Single mutations in a minibinder directed at a response regulator

The target is a response regulator, or possibly one domain of it. Its binding site is a mostly helical surface where hydrophobic side chains are bordered by charged and polar ones. All structures described here, and every gain, loss or absence of change, are computed rather than measured.

Target sequence: MKTTMQQQDIALKVMIIDDDEFQIEFVSELLSELGIDQIISASGGQSGLNIFDKTQKKPDLLICDIQMPDIDGFEFMRALGERNYQGGVILMSGQGAKVLYTASLVAQLSRQNFLGTIEKPMQKTDLEKAIAQLLNP

Starting binder sequence: MSTKEILKKLAEVFKDSKEIYEHTIKLINAKDIKKEAKKIYKIIKKLLKKLGKNYKKDEYYIYLTFFFEATEAIIQ

Co-folded model of the target and the binder:
């Protein structure tokens, strides 16, 4: 049974950026299972920046694929820095543990609130951990 | 972690990628890390253009792009 502490997650706004529409749907379903229903998405890095710029209430959490054909996840994080984004950022990839570790090191050089990397396929527990970090820095 | 602590960990990752490793060591030992990162940024940018799209899934190319992003982060 869901506890009252998990109800706080419902207020969060999450943006998903991934060029794979299946991945967007998959992550959206995991977020919904956690009670998060304020979800926006984009199918690419430039599209993601355009949607971010037009969104009045900025997302509290961004979940971004590392390897996208137009703008990669690091480029996206840099663009968020130029926009003074204050929320959390997670990078995700299907490239394996060594690539994820390397990406994590590079992301720590940025000034963004980097919450970590997640290997695809994402697990519900990965999201719970990231949300806990966001809420209790 | 400090920038240099991160670069030392990256050097361990890049140890088998000779060119990337050597540039990483230059950054670790630089007296002016931003100035050195600007020089390396230009070198890596040219190398990425030479390799082109056909190498995007190659591990060396992936690490080269990550190192490129690391230099840009240091410059900022």

The 76-residue binder meets the target through its helices 1 and 4. Each variant is made from, and compared with, the best design so far, called the current lead.

Variant 1. Tyrosine 63 to asparagine shortens a binder helix 4 residue that rests against target Lys98 and Thr102. When this mutation is modeled, the complex is essentially unaffected, and the starting design remains the lead. Asn63 has no lasting target contact. Binder Phe14 loses target Thr102, while binder Phe66 trades target Ile66 for Val106. The tyrosine's packing appears dispensable.

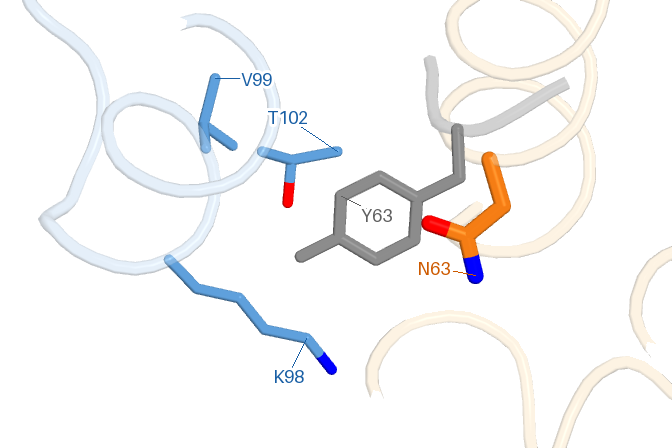
Tyrosine 63 to asparagine near target Lys98, Val99 and Thr102, with the old side chain gray, the new one orange and target residues blue. Dashes in these pictures mark polar contacts in a single prediction; the text goes by what most predictions agree on, which may be fewer bonds.

Variant 2. Threonine 3 to valine removes a hydroxyl from binder helix 1, where the threonine touches target Leu109. Predicted binding is preserved in the mutant, which is not carried forward. Val3 meets the same leucine, and the backbone of binder Gln76 gains a hydrogen bond to target Arg111. The two similarly shaped side chains seem interchangeable here.

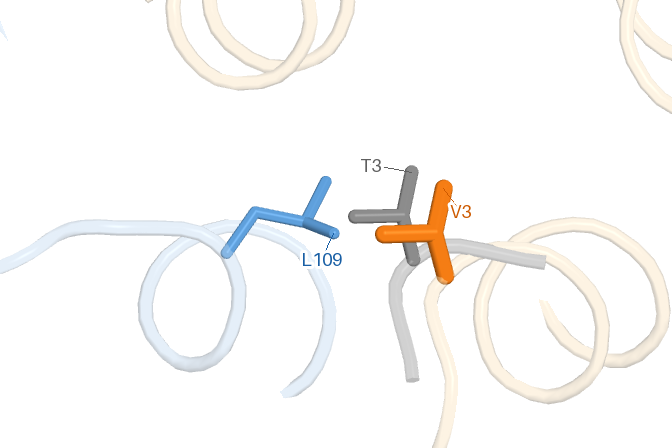
Threonine 3 to valine beside target Leu109.

Variant 3. Lysine 9 to arginine alters a binder helix 1 residue lying against target Leu105. Introducing it gives no appreciable shift in computed binding, and the lead stands. Arg9 keeps the contact, probably because both residues offer a long aliphatic stem. Hydrogen bonds also appear from binder Lys56 to the backbone of target Pro69, and from the binder's Gln76 backbone to target Arg111.

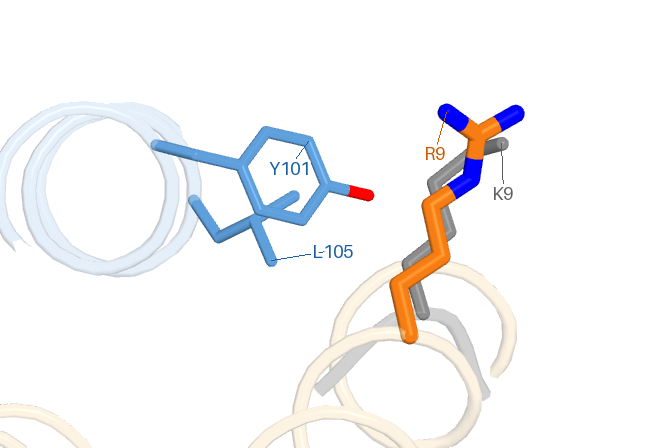
Lysine 9 to arginine with target Tyr101 and Leu105.

Variant 4. Alanine 70 to valine enlarges a binder helix 4 residue that touches target Val106. Against the target, this variant is predicted to perform on par with the current lead, and it is not kept. Val70 reaches target Leu109 as well, but the added contact apparently brings little net benefit.

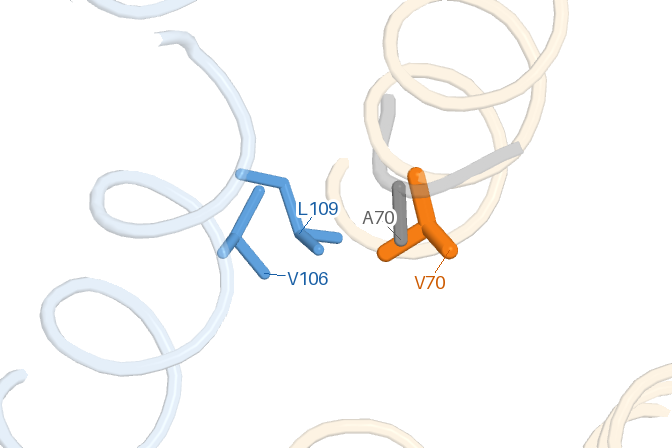
Alanine 70 to valine with target Val106 and Leu109.

Variant 5. Tyrosine 60 to leucine changes a binder helix 4 residue with no persistent target contact. The mutation leaves predicted affinity about as it is, and the lead is unchanged. Leu60 also stays clear of the target, which likely explains the indifference.

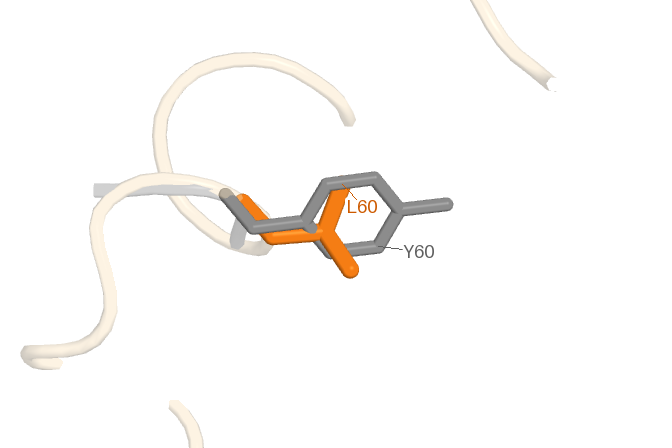
Tyrosine 60 to leucine, with no target residue near enough to draw.

Variant 6. Isoleucine 6 to arginine places a charge in binder helix 1, where the isoleucine sits against target Leu105, Gln108 and Leu109. When it is modeled, the complex is strongly destabilized, and the mutation is dropped. Arg6 hydrogen-bonds to Gln108 and still touches Leu109, but loses Leu105. The new bond probably cannot repay the cost of putting a long, charged group beside these leucines.

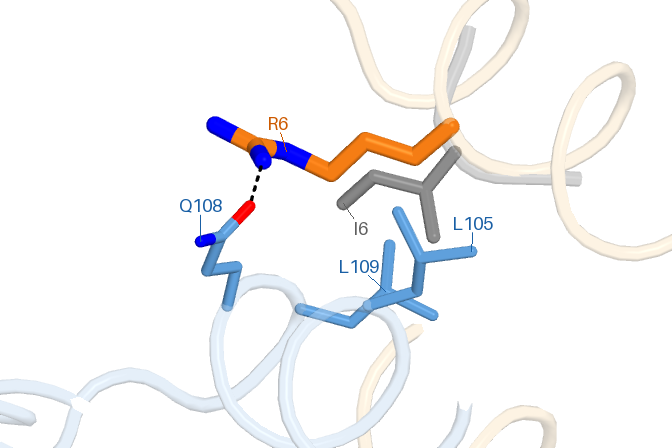
Isoleucine 6 to arginine with target Leu105, Gln108 and Leu109.

Variant 7. Glutamate 59 to valine replaces a binder helix 4 residue that forms a salt bridge with target Lys98. The mutant's computed binding is preserved, and the lead keeps its glutamate. Val59 makes no stable target contact, and binder Tyr63 also parts from Lys98. The bridge seems to contribute little, as is common where water competes for charges.

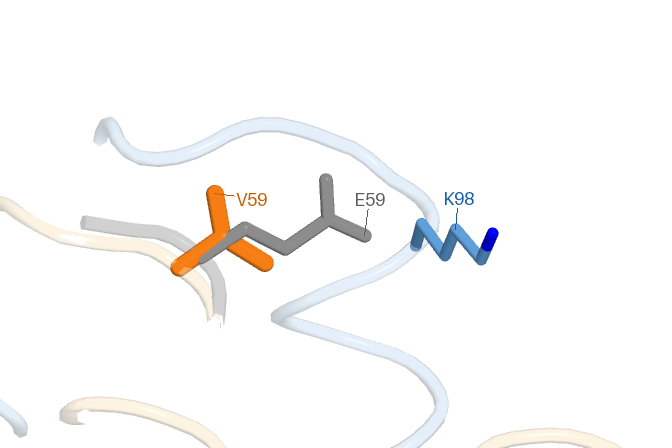
Glutamate 59 to valine with target Lys98.

Variant 8. Phenylalanine 66 to glutamine replaces a binder helix 4 ring nestled among target Ile66, Phe74, Val99, Thr102 and Ala103. Introducing it brings a decline in predicted binding, so the lead is retained. Gln66 hydrogen-bonds to the Val99 backbone but packs only against Thr102. A polar amide is probably a poor match for this largely hydrophobic pocket.

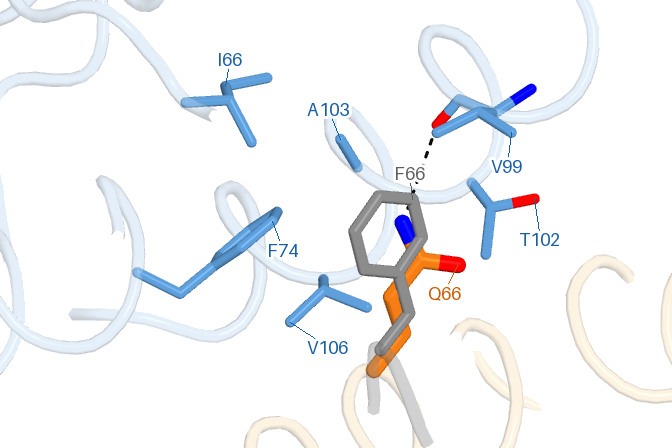
Phenylalanine 66 to glutamine among target Ile66, Phe74, Val99, Thr102, Ala103 and Val106.

Variant 9. Alanine 73 to phenylalanine enlarges a binder helix 4 residue that touches target Leu109. Against the target, the variant is predicted to outperform the current lead, and it becomes the new lead. Phe73 keeps Leu109 and extends to target Phe74, Met77, Arg78, Val106 and Ser110. The ring likely fills a mostly nonpolar hollow that alanine leaves open.

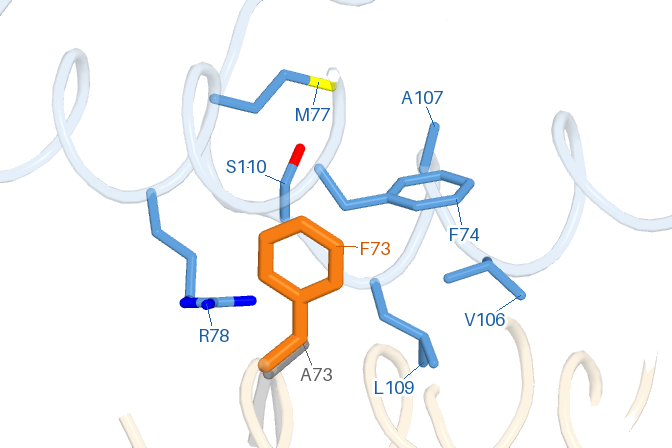
Alanine 73 to phenylalanine among target Phe74, Met77, Arg78, Val106, Leu109 and Ser110.

Variant 10. Isoleucine 6 to serine puts a small polar residue where the binder meets target Leu105, Gln108 and Leu109. The mutation greatly weakens predicted affinity and is discarded. The variant cannot be placed reliably on the target, so its contacts are unknown. Loss of hydrophobic bulk against the leucines is a plausible cause.

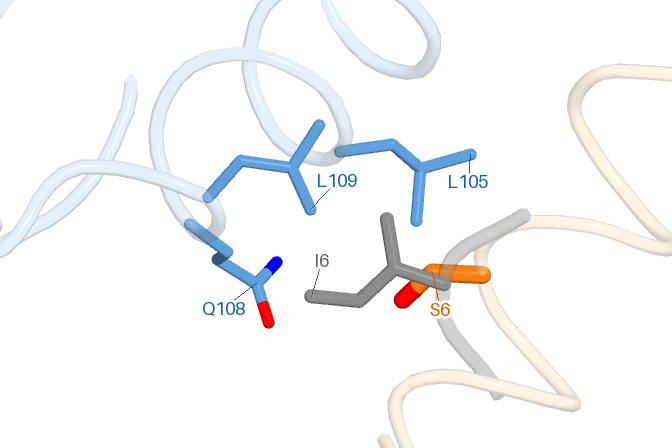
Isoleucine 6 to serine, overlaid on the earlier design's pose, with target Leu105, Gln108 and Leu109.

Variant 11. Lysine 57 to asparagine removes a charge from a binder loop position without consistent target contact. When it is modeled, the complex is largely unaffected, and the lead stays. Asn57 does not engage the target either, suggesting that this side chain matters little to the interface.

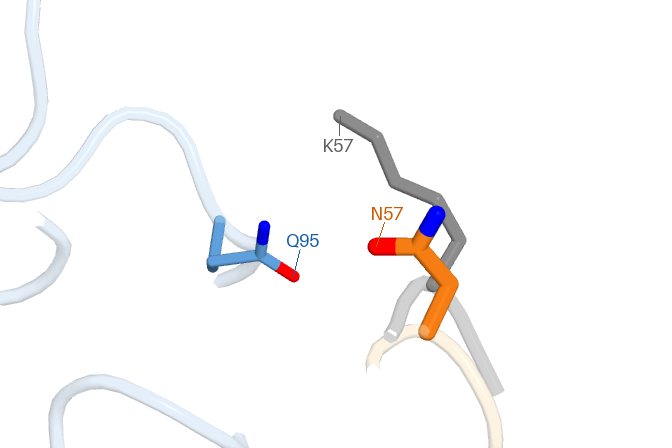
Lysine 57 to asparagine with target Gln95.

Variant 12. Isoleucine 6 to phenylalanine brings an aromatic ring to the binder's contact with target Leu105, Gln108 and Leu109. Computed binding is sharply diminished in the mutant, and the isoleucine stays. Phe6 touches the same residues. Elsewhere, binder Glu59 loses its bridge to target Lys98, binder Phe73 loses target Met77, and binder Tyr63 gains target Val99. These changes do not readily explain so large a drop, although the ring may be too bulky for the helix to seat well.

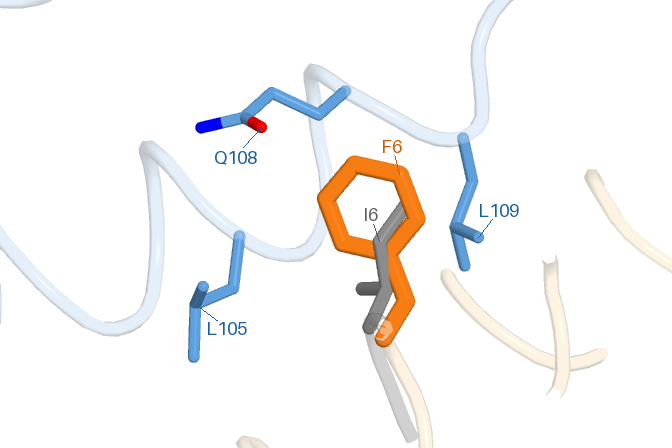
Isoleucine 6 to phenylalanine with target Leu105, Gln108 and Leu109.

Variant 13. Phenylalanine 66 to methionine substitutes a flexible chain for the binder ring that contacts target Ile66, Phe74, Val99, Thr102 and Ala103. Introducing it produces no clear shift in modeled binding, and it is not adopted. Met66 retains Val99, Thr102 and Ala103 but not the others. Taken with the glutamine result, this suggests that hydrophobicity matters more here than aromaticity.

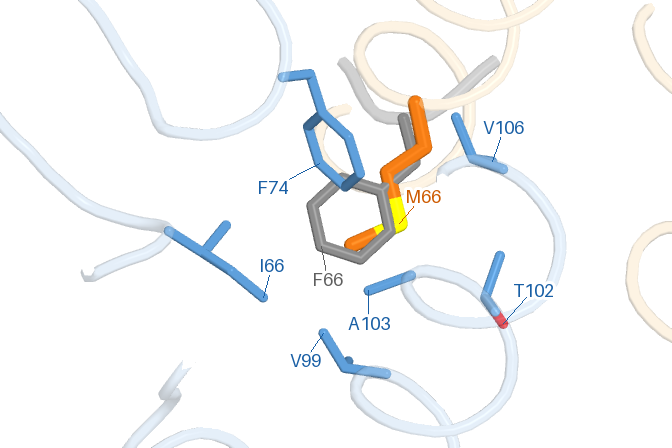
Phenylalanine 66 to methionine among target Ile66, Phe74, Val99, Thr102, Ala103 and Val106.

Variant 14. Glutamine 76 to phenylalanine changes the binder's C-terminal residue, which leans on target Arg78 in the current lead. Against the target, the variant is predicted to match the lead, which is kept. Phe76 only grazes Arg78, and binder Ile74 loses target Leu109. The ring seems to find no pocket at this position.

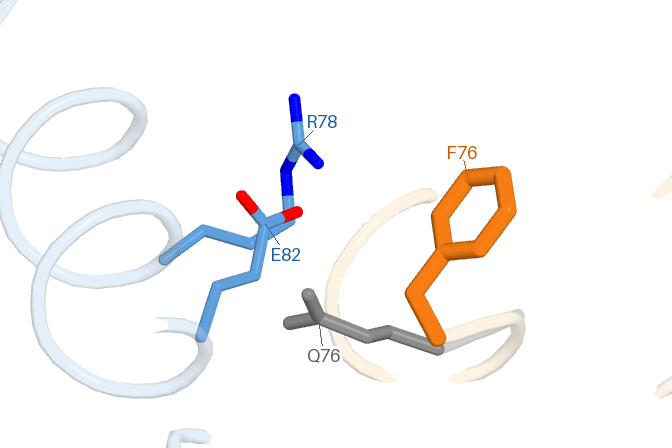
Glutamine 76 to phenylalanine with target Arg78 and Glu82.

Variant 15. Phenylalanine 14 to leucine trims a binder helix 1 residue that abuts target Thr102. The mutation leaves expected affinity much as it is and is not retained. Leu14 holds the same contact, so a smaller hydrophobe apparently suffices. Binder Val13 exchanges target Thr102 for Lys98, and binder Tyr63 gains target Val99.

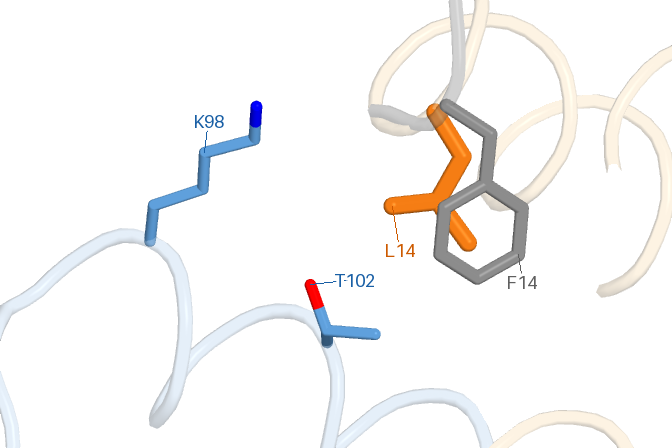
Phenylalanine 14 to leucine with target Lys98 and Thr102.

Variant 16. Methionine 1 to glutamine alters the binder's first residue, which just brushes target Leu105 and Gln108. When it is modeled, the complex is about as stable as before, and the lead is unchanged. Gln1 forms a hydrogen bond to Gln108, which probably adds little at a chain end likely to be mobile and solvated.

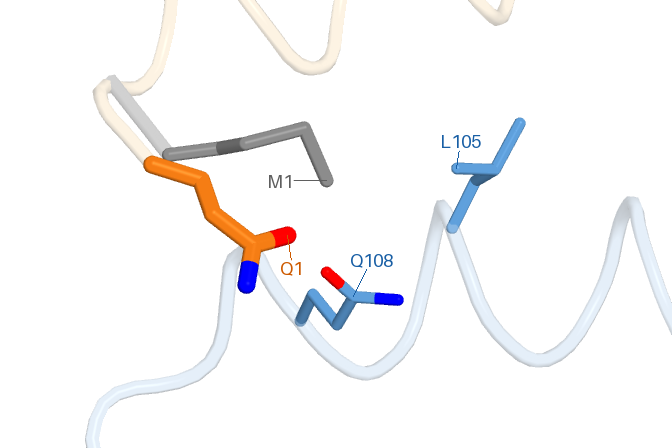
Methionine 1 to glutamine with target Leu105 and Gln108.

Variant 17. Isoleucine 6 to leucine moves the branch point of the binder side chain facing target Leu105, Gln108 and Leu109. Predicted binding is preserved in the mutant, and the lead keeps isoleucine. Leu6 maintains all these contacts. Set beside arginine, serine and phenylalanine, it implies that the position needs an aliphatic side chain of about this size.

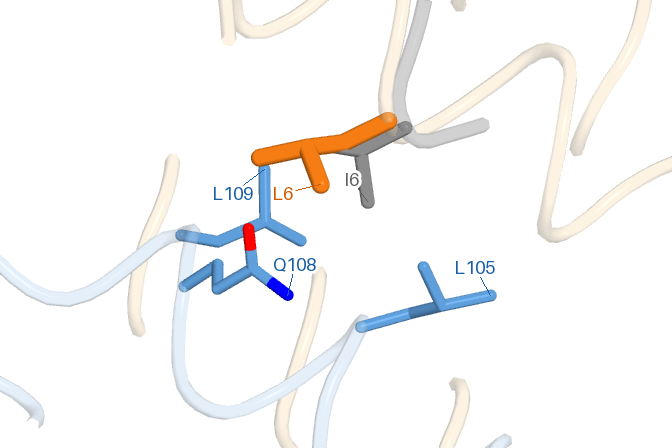
Isoleucine 6 to leucine with target Leu105, Gln108 and Leu109.

Variant 18. Glutamate 69 to histidine replaces a binder helix 4 residue that touches target Phe74, forms a salt bridge with Arg78 and lies near the acidic Asp72 and Glu75. Introducing it gives an improvement in predicted binding, and the variant becomes the current lead. His69 hydrogen-bonds to target Asp72 and packs against Asp72, Phe74 and Glu75, while binder Phe73 loses target Met77. Relief of charge repulsion, together with the new bond, likely outweighs the lost bridge.

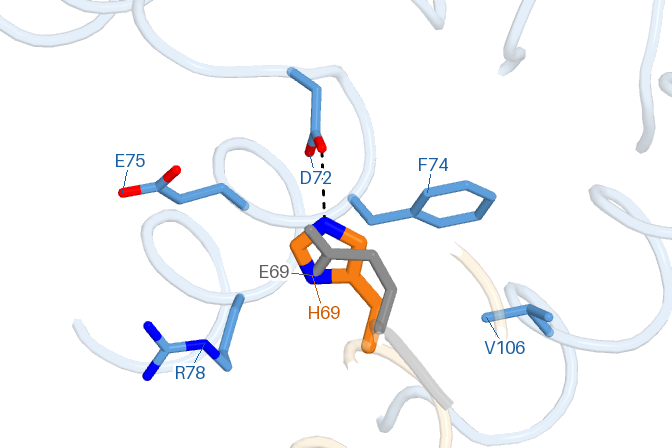
Glutamate 69 to histidine among target Asp72, Phe74, Glu75, Arg78 and Val106.

Variant 19. Leucine 10 to methionine changes a binder helix 1 residue in contact with target Leu105. Against the target, the variant is computed to perform level with the current lead, and it is not kept. Met10 still meets Leu105, and binder Tyr63 gains target Val99. Either hydrophobic side chain seems adequate.

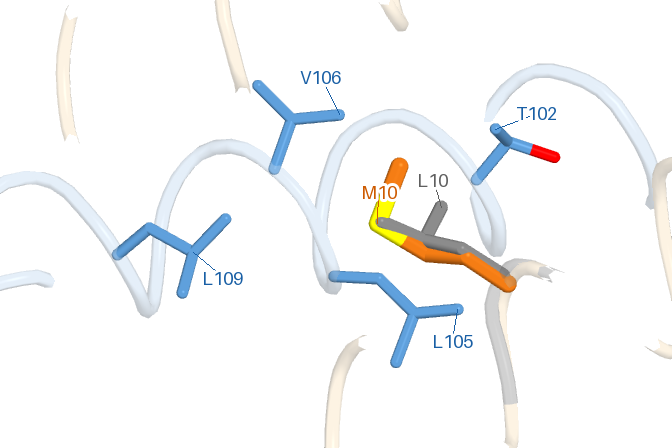
Leucine 10 to methionine with target Thr102, Leu105, Val106 and Leu109.

The best design overall is variant 18, which carries alanine 73 to phenylalanine and glutamate 69 to histidine. It is predicted to bind far better than the starting design, and its interface is modeled with confidence.

Final binder sequence: MSTKEILKKLAEVFKDSKEIYEHTIKLINAKDIKKEAKKIYKIIKKLLKKLGKNYKKDEYYIYLTFFFHATEFIIQ

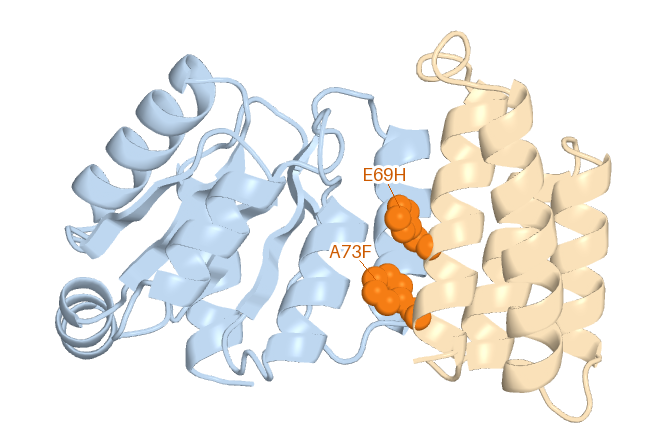
The final complex, with the target pale blue, the binder pale orange and the mutated binder side chains His69 and Phe73 as orange spheres.

For this target, the predictions favor well-fitted hydrophobic side chains at binder positions 6, 66 and 73. Position 6 calls for isoleucine or leucine against target Leu105 and Leu109. Position 66 takes phenylalanine or methionine against target Val99, Thr102 and Ala103. At position 73, phenylalanine is preferred to alanine and spans target Phe74, Arg78, Val106 and Leu109. Beside these anchors, position 69 benefits from histidine, a hydrogen-bonding partner without negative charge, facing target Asp72 and Glu75.

The predictions argue against arginine, serine or phenylalanine at binder position 6, a polar amide at 66 and an acid at 69. The substitutions tried at the chain ends, in the loop and at the other helical positions make little computed difference, even when they add a hydrogen bond or remove a salt bridge.